User: The target is a [ribosomal protein bS18]-alanine N-acetyltransferase from a Gammaproteobacteria bacterium, possibly just one domain: MNIRLSSLDDISAIIAIEQATNETPWTKEQFISSMEAGHYSNVMELKKSVIGFSIFSLIVPEAHLLNIALLHEHQGKGLGRNLLEHTAFQSKTLGAKILFLEVRVSNKKAIRLYESMGFVKDAIRANYYSGKLKEDALLMSLKL

The starting design is an 84-residue minibinder: MLTYQLMLRETAILNDPGSTAEERRRAYRELARLTERSIRVHHRMLRSASGHQRDILRRGIVIYKFRLRAIRRAAAEDAARAAQ

Computed backbone of the complex, before any changes:
Amino acid sequence: MNIRLSSLDDISAIIAIEQATNETPWTKEQFISSMEAGHYSNVMELKKSVIGFSIFSLIVPEAHLLNIALLHEHQGKGLGRNLLEHTAFQSKTLGAKILFLEVRVSNKKAIRLYESMGFVKDAIRANYYSGKLKEDALLMSLKL
Amino acid sequence: MLTYQLMLRETAILNDPGSTAEERRRAYRELARLTERSIRVHHRMLRSASGHQRDILRRGIVIYKFRLRAIRRAAAEDAARAAQ
């Protein structure tokens, strides 16, 4: 298992994972814009196959996790935690003092994971997520 | 190369004691260009962003504009030292 910074060659794999795992996936244009804006991106590899990714914005002293995903068949094995821990460590190494994220209030599994890593609940944003039913976002942060 | 990789490369040149004045001048110019482009892309993304994403993008624009001024000031100071 390896986690590394993304290259342009990874974009197709990242899009495929996003489409397979997100109800409202980012478009190719959103990924390209994010990369052009200077956001950081990692991929998780298992046996030379890309199985997950993370994207974060770094505006020192803040980092903001913008997207994180892991293929369903690789979930529930601690790999999501490893990917997020690597992302947090990388943010800290680059000068961030705090890492923010947003999560659907209904996503209790993700919230429990984030709390187990030391993330604390900051605020709720009403009707933040679109889709079939609008849903509130929970804003969380981790002191680095 | 992705934008953050390019920015890291130019920063490494500026931090390398072995870099020549010309190499440093080119690195400052490239950092300024990349920072200007990032600001433009942030404005473009802001047109379709909502919620907390808008807040993140707005903060990014403010900080990147501050960085751009700092880059230009550092470049001018470096050029003055190299001319002596």
């Amino acid at each position: 298992m390896n986690i590394r910074l993304s290259s342009l060659d990874d974009i197709s794999a990242i899009i495929a994972i996003e489409q397979a795992t997100n109800e409202t996936p980012w478009t190719k244009e959103q990924f390209i814009s994010s990369m052009e804006a200077g956001h950081y991106s990692n991929v998780m590899e298992l046996k030379k196959s890309v199985i997950g990714f993370s994207i974060f914005s770094l505006i020192v002293p803040e980092a903001h996790l913008l997207n994180i995903a892991l293929l369903h068949e690789h979930q529930g094995k601690g790999l999501g935690r490893n990917l997020l821990e690597h992302t947090a460590f990388q943010s800290k190494t680059l000068g961030a003092k705090i890492l923010f994220l947003e999560v659907r209030v209904s996503n209790k599994k993700a919230i429990r994971l984030y709390e187990s890593m030391g993330f604390v609940k900051d605020a709720i944003r009403a009707n933040y997520y679109s889709g079939k039913l609008k849903e509130d976002a929970l804003l969380m942060s981790l002191k680095l | 190369m992705l934008t953050y990789q390019l920015m890291l490369r130019e920063t490494a040149i500026l931090n390398d004691p072995g870099s020549t004045a010309e190499e440093r001048r080119r690195a400052y110019r490239e950092l300024a260009r990349l920072t200007e482009r990032s600001i433009r892309v942030h404005h473009r993304m802001l047109r379709s962003a909502s919620g907390h994403q808008r807040d993140i993008l707005r903060r990014g624009i403010v900080i990147y504009k501050f960085r751009l001024r700092a880059i230009r000031r550092a470049a001018a100071e470096d050029a003055a030292r190299a001319a002596q």

How does it sit?

Reply: The binder's N-terminus and helix 1 lie against target L5 to L8 and Y40. Helix 2 runs along target S33, E36 and A37, while helix 3 reaches target I59, E62, E102, R125 and Y128. All structures, and all effects of mutations on binding, are computed rather than measured.

User: Binder T3 hydrogen-bonds to the target's E36 backbone and touches its G38, while binder M45 rests on target S33. What does T3I/M45S do?

Reply: The pair is predicted to destabilize the complex, so the starting design remains the template, the best so far. The variant cannot be placed reliably, and neither mutation can be blamed individually.

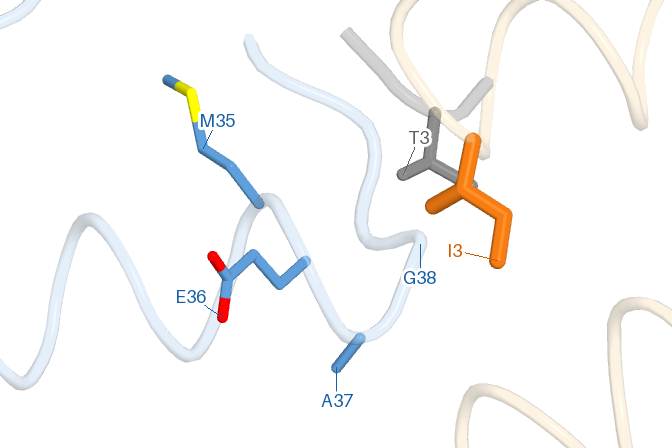
T3I near target M35 to G38, with the old side chain gray, the new one orange and target residues blue. The close-ups each come from a single predicted structure, whose polar contacts are dashed; the description keeps to bonds found in a majority of the models.

User: In helix 3, H52 hydrogen-bonds to target E102 and touches target Y128. What about H52Y?

Reply: It is predicted to be beneficial and joins the template. Y52 hydrogen-bonds to the target's H64 and F100 backbone, and lies against its L101, E102 and L139. The longer aromatic side chain probably fills this partly hydrophobic site better.

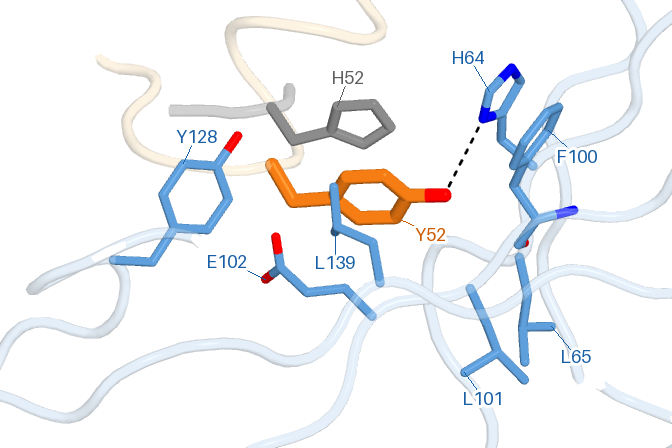
H52Y with target H64, F100, L101, E102 and L139.

User: And Y52R, replacing that ring beside target E102?

Reply: The predicted effect is negative, so Y52 stays. Arginine forms a salt bridge with the target's E102 and hydrogen bonds with its L65 and Y128, but loses its H64, F100, L101 and L139. Charge pairing apparently cannot replace the ring's fit.

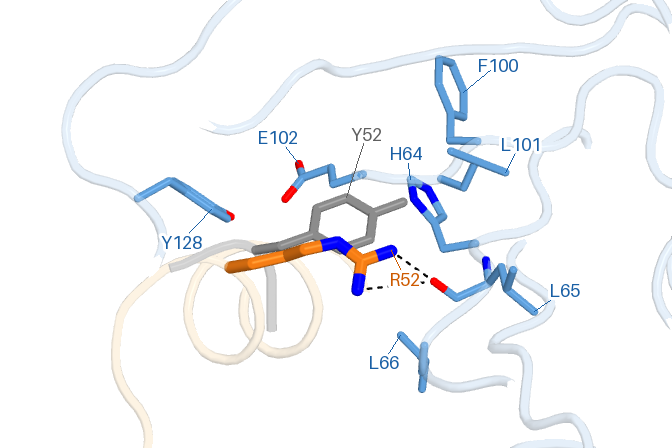
Y52R with target H64, L65, E102 and Y128.

User: Q5 in helix 1 only grazes target S6. How does Q5L fare?

Reply: It is expected to hurt and is dropped. Leucine merely brushes target L5, and binder Y4 loses its hydrogen bond to the target's S6 backbone. The mutation may add hydrophobic surface with little to bury it.

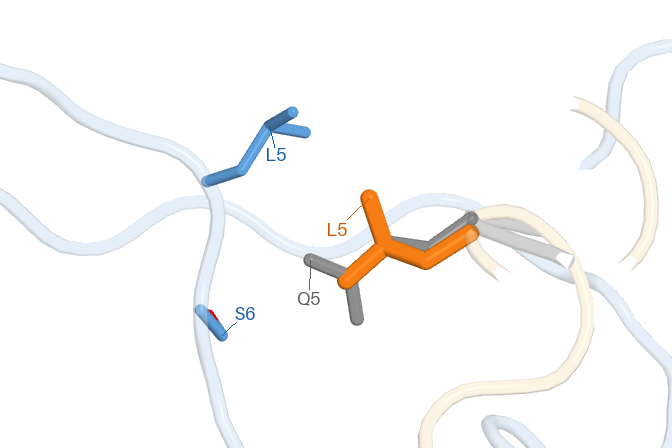
Q5L beside target L5 and S6.

User: Back at the tyrosine touching target H64, E102 and L139, what does Y52K do?

Reply: It is predicted to be strongly deleterious, and Y52 is kept. No reliable binding arrangement emerges, so contacts cannot explain it, though both lysine and arginine suggest that a flexible cation suits this site poorly.

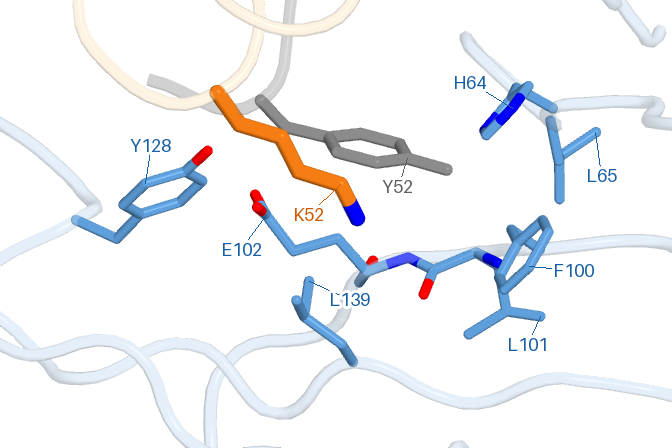
Y52K laid onto the template's pose, near target H64, E102 and L139.

User: I63 in helix 3 leans on target I59. What about I63L?

Reply: This is predicted to stabilize the complex and is carried forward. L63 touches both target I59 and E62, although binder T3, V41 and R44 shed some contacts. Moving the branch away from the backbone plausibly improves the fit and favors the helix.

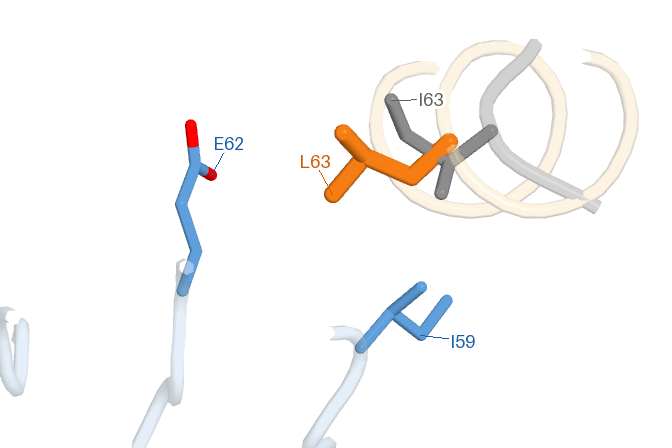
I63L with target I59 and E62.

User: Binder Y4 sits against the target's L5 and Y40 and hydrogen-bonds to its S6 backbone. What happens with Y4F?

Reply: The prediction is neutral, so the template keeps Y4. Phenylalanine gives up the hydrogen bond but retains target L5 and Y40 and adds target H39. The ring seems to matter more than the hydroxyl.

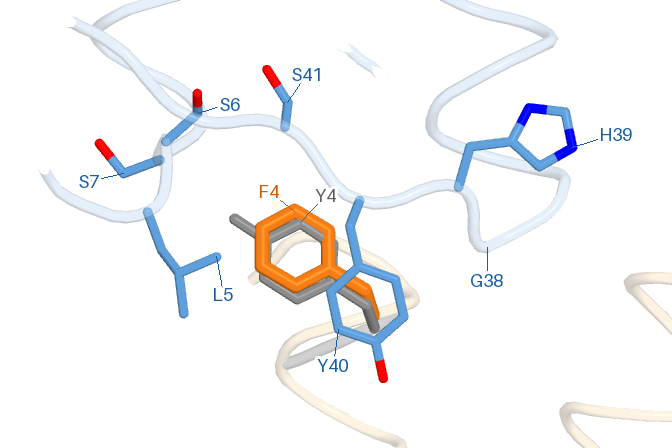
Y4F with target L5, S6, H39 and Y40.

User: I56 in helix 3 contacts target H64 and L66. And I56W?

Reply: It is predicted to be deleterious, and I56 stays. Tryptophan keeps target L66 but trades target H64 for H39, while binder Y52 and R59 lose some packing. Its bulk may shift helix 3.

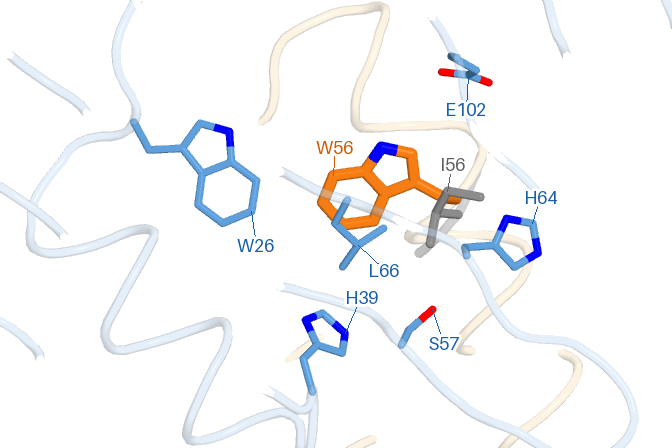
I56W with target H39, H64 and L66.

User: H42 in helix 2 touches target A37. What does H42Y bring?

Reply: The predicted effect is positive, making this the new template. Y42 keeps target A37 and both touches and hydrogen-bonds to target H39, probably thanks to its longer reach. Binder Y64 also gains a hydrogen bond to the target's A37 backbone.

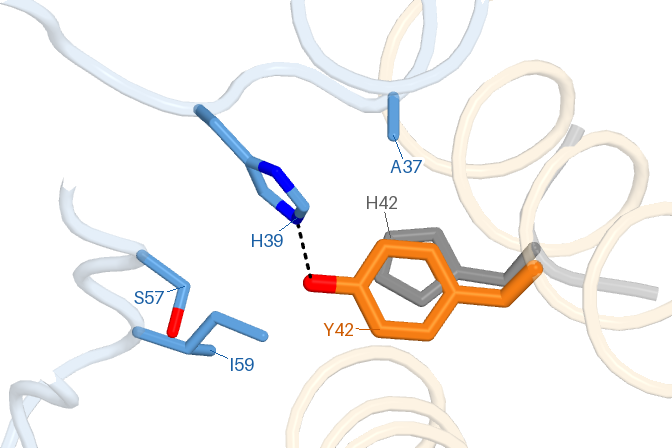
H42Y with target A37 and H39.

User: Binder L63 lies against target I59 and E62. How about L63F?

Reply: That is expected to hurt, so leucine remains. Phenylalanine touches only target I59, binder Y64 loses target A37 and I59, and binder Y42 loses its packing against target H39. The ring likely crowds its neighbors.

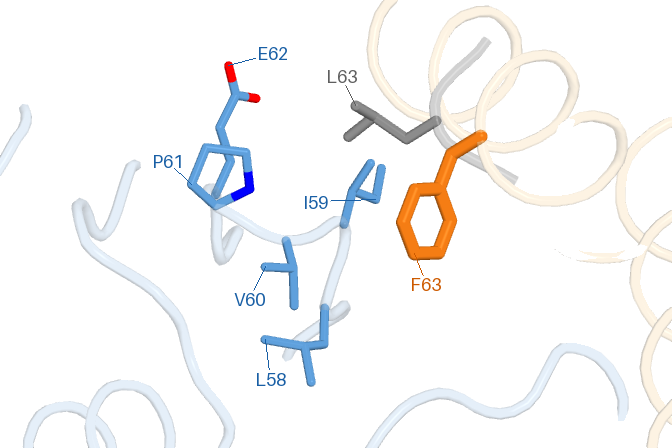
L63F beside target I59 and E62.

User: What about Y4F/S50D? Binder Y4 still meets target L5, S6 and Y40, while S50, in a binder loop, has no lasting target contact.

Reply: Together they are expected to help, and both enter the template. F4 nestles against target L5, H39, Y40 and S41, and binder L2 gains target S6. D50 makes no persistent contact. Y4F alone is neutral on an earlier template, which hints at a role for aspartate, perhaps steadying the start of helix 3, but no variant isolates S50D.

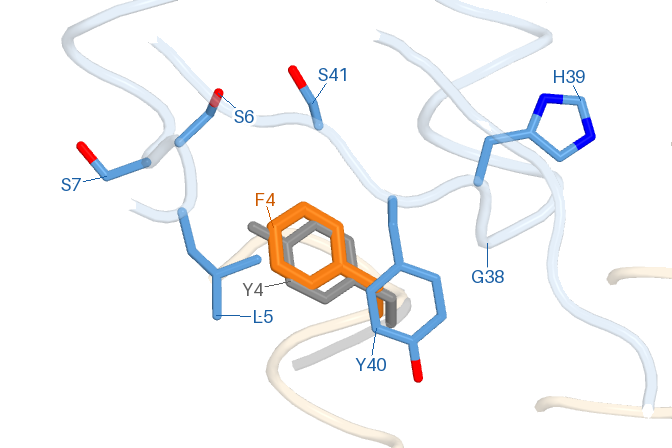
Y4F with target L5, H39, Y40 and S41.

User: Binder Y42 engages target A37 and H39. What if Y42H restores histidine?

Reply: This is predicted to destabilize the complex greatly, so Y42 is retained. Histidine reaches only target A37, and binder F4, Y52 and L63 lose some packing, despite gains elsewhere. This supports the idea that reaching target H39 matters.

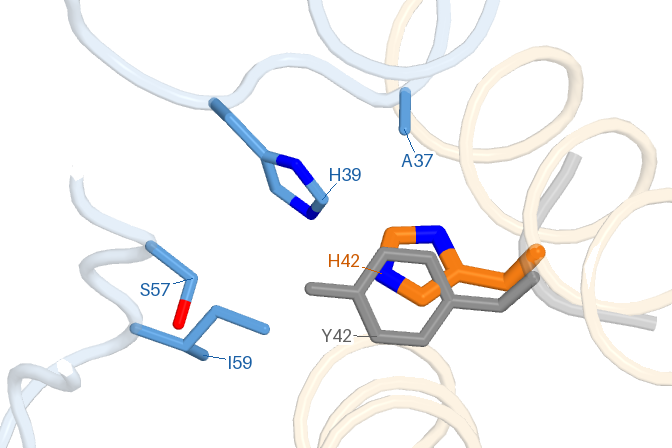
Y42H with target A37 and H39.

User: Binder L8, in helix 1, rests on target Y40. And L8I?

Reply: Predicted binding is essentially unchanged, and the template keeps leucine. Isoleucine also touches target Y40, so either shape appears adequate.

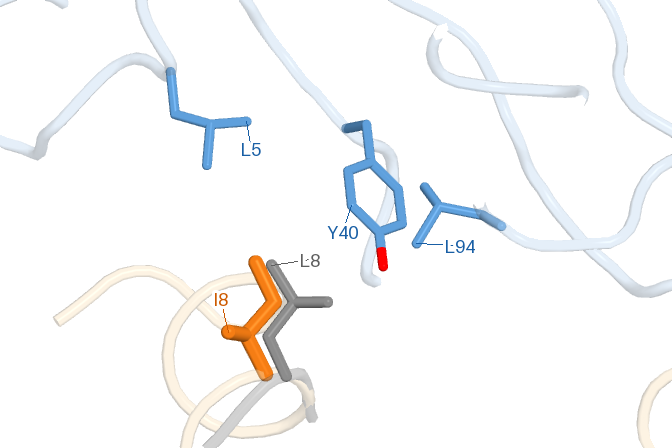
L8I near target L5, Y40 and L94.

User: R59 in helix 3 forms a salt bridge with target E62. What does R59V do?

Reply: Its predicted effect is negative, leaving R59 in place. Valine hardly reaches target E62, and losing the charge pair is the likely cost.

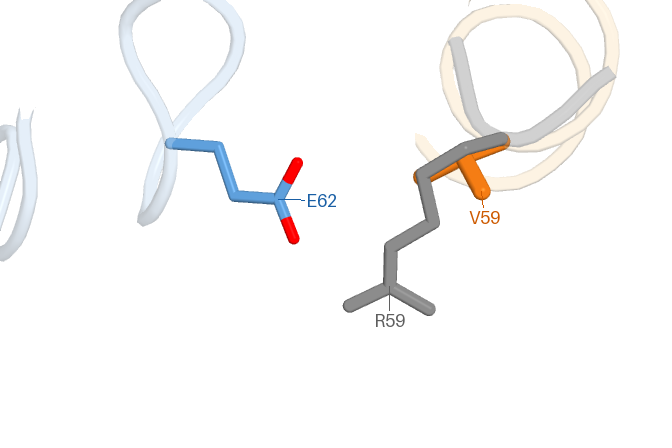
R59V beside target E62.

User: Binder F4 touches target L5, H39, Y40 and S41, while binder D50 has no regular target partner. How does F4R/D50S fare?

Reply: It is expected to hurt badly, and neither mutation is kept. R4 retains only target L5 and Y40, while binder L2 loses target S6 and S7, and binder T3 its hydrogen bond to the target's M35 backbone. Removing the ring may loosen the N-terminus, but D50S could share the blame.

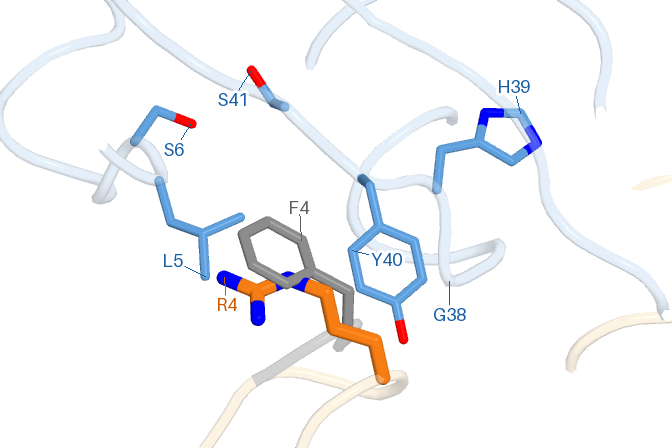
F4R with target L5, H39, Y40 and S41.

User: Returning to binder L8 against target Y40, what about L8A?

Reply: The mutation is predicted to be deleterious and is set aside. Alanine has no sustained target contact, and binder F4 loses target S41. Since isoleucine is tolerated, the position seems to need enough hydrophobic bulk to reach target Y40.

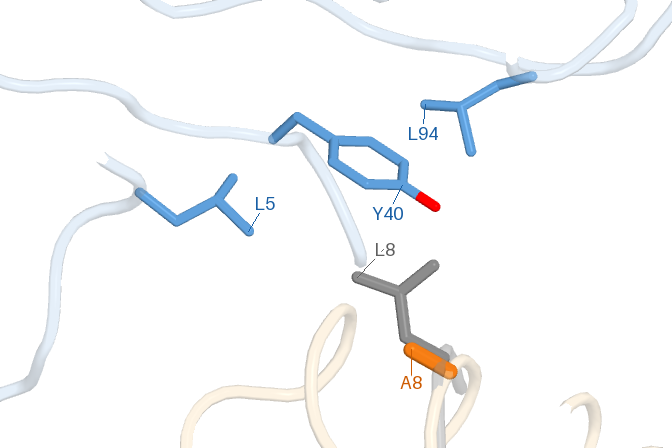
L8A near target L5, Y40 and L94.

User: R44 in helix 2 makes a salt bridge with target E36. And R44Y?

Reply: It is predicted to be neutral, so R44 stays. Tyrosine loses the bridge and only skims target S33, suggesting that this charge pair contributes little.

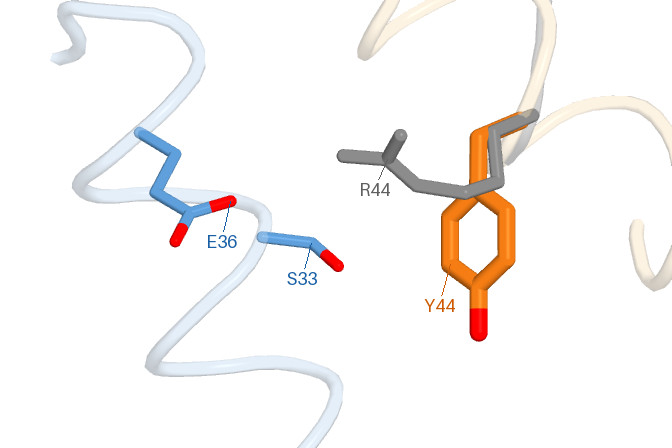
R44Y with target S33 and E36.

User: Which design is best overall, and what does this target want?

Reply: The best carries Y4F/H42Y/S50D/H52Y/I63L and is predicted to bind far better than the start, with a confidently modelled interface: MLTFQLMLRETAILNDPGSTAEERRRAYRELARLTERSIRVYHRMLRSADGYQRDILRRGIVLYKFRLRAIRRAAAEDAARAAQ

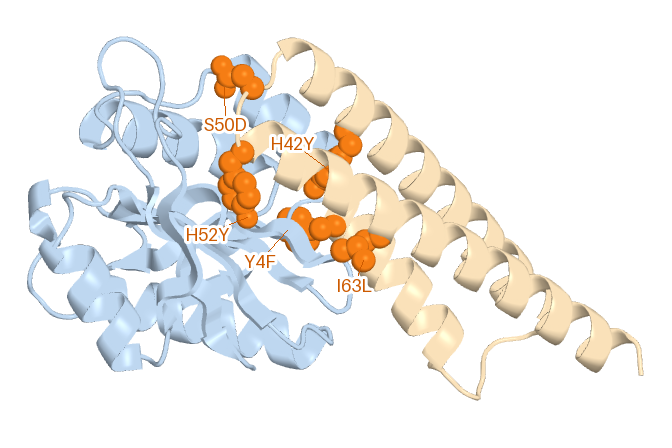
The final complex, with the target pale blue, the binder pale orange and side chains that differ from the start as orange spheres.

The predictions favor an aromatic residue on each binder helix: phenylalanine or tyrosine at 4 against target L5 and Y40, tyrosine at 42 reaching target H39, and tyrosine at 52, which ends up among target E102, R125, Y128 and L139. Around these they favor medium aliphatic side chains: leucine or isoleucine at 8 for target Y40, isoleucine at 56 for target H64, and leucine at 63 for target I59 and E62. Binder R59's salt bridge to target E62 appears worth keeping, whereas binder R44's seems dispensable. Binder D50's own contribution remains unresolved.

They disfavor lysine or arginine at binder position 52, histidine at 42, bulky rings at 56 or 63, alanine at 8, valine at 59 and leucine at 5, along with the pairs T3I/M45S and F4R/D50S.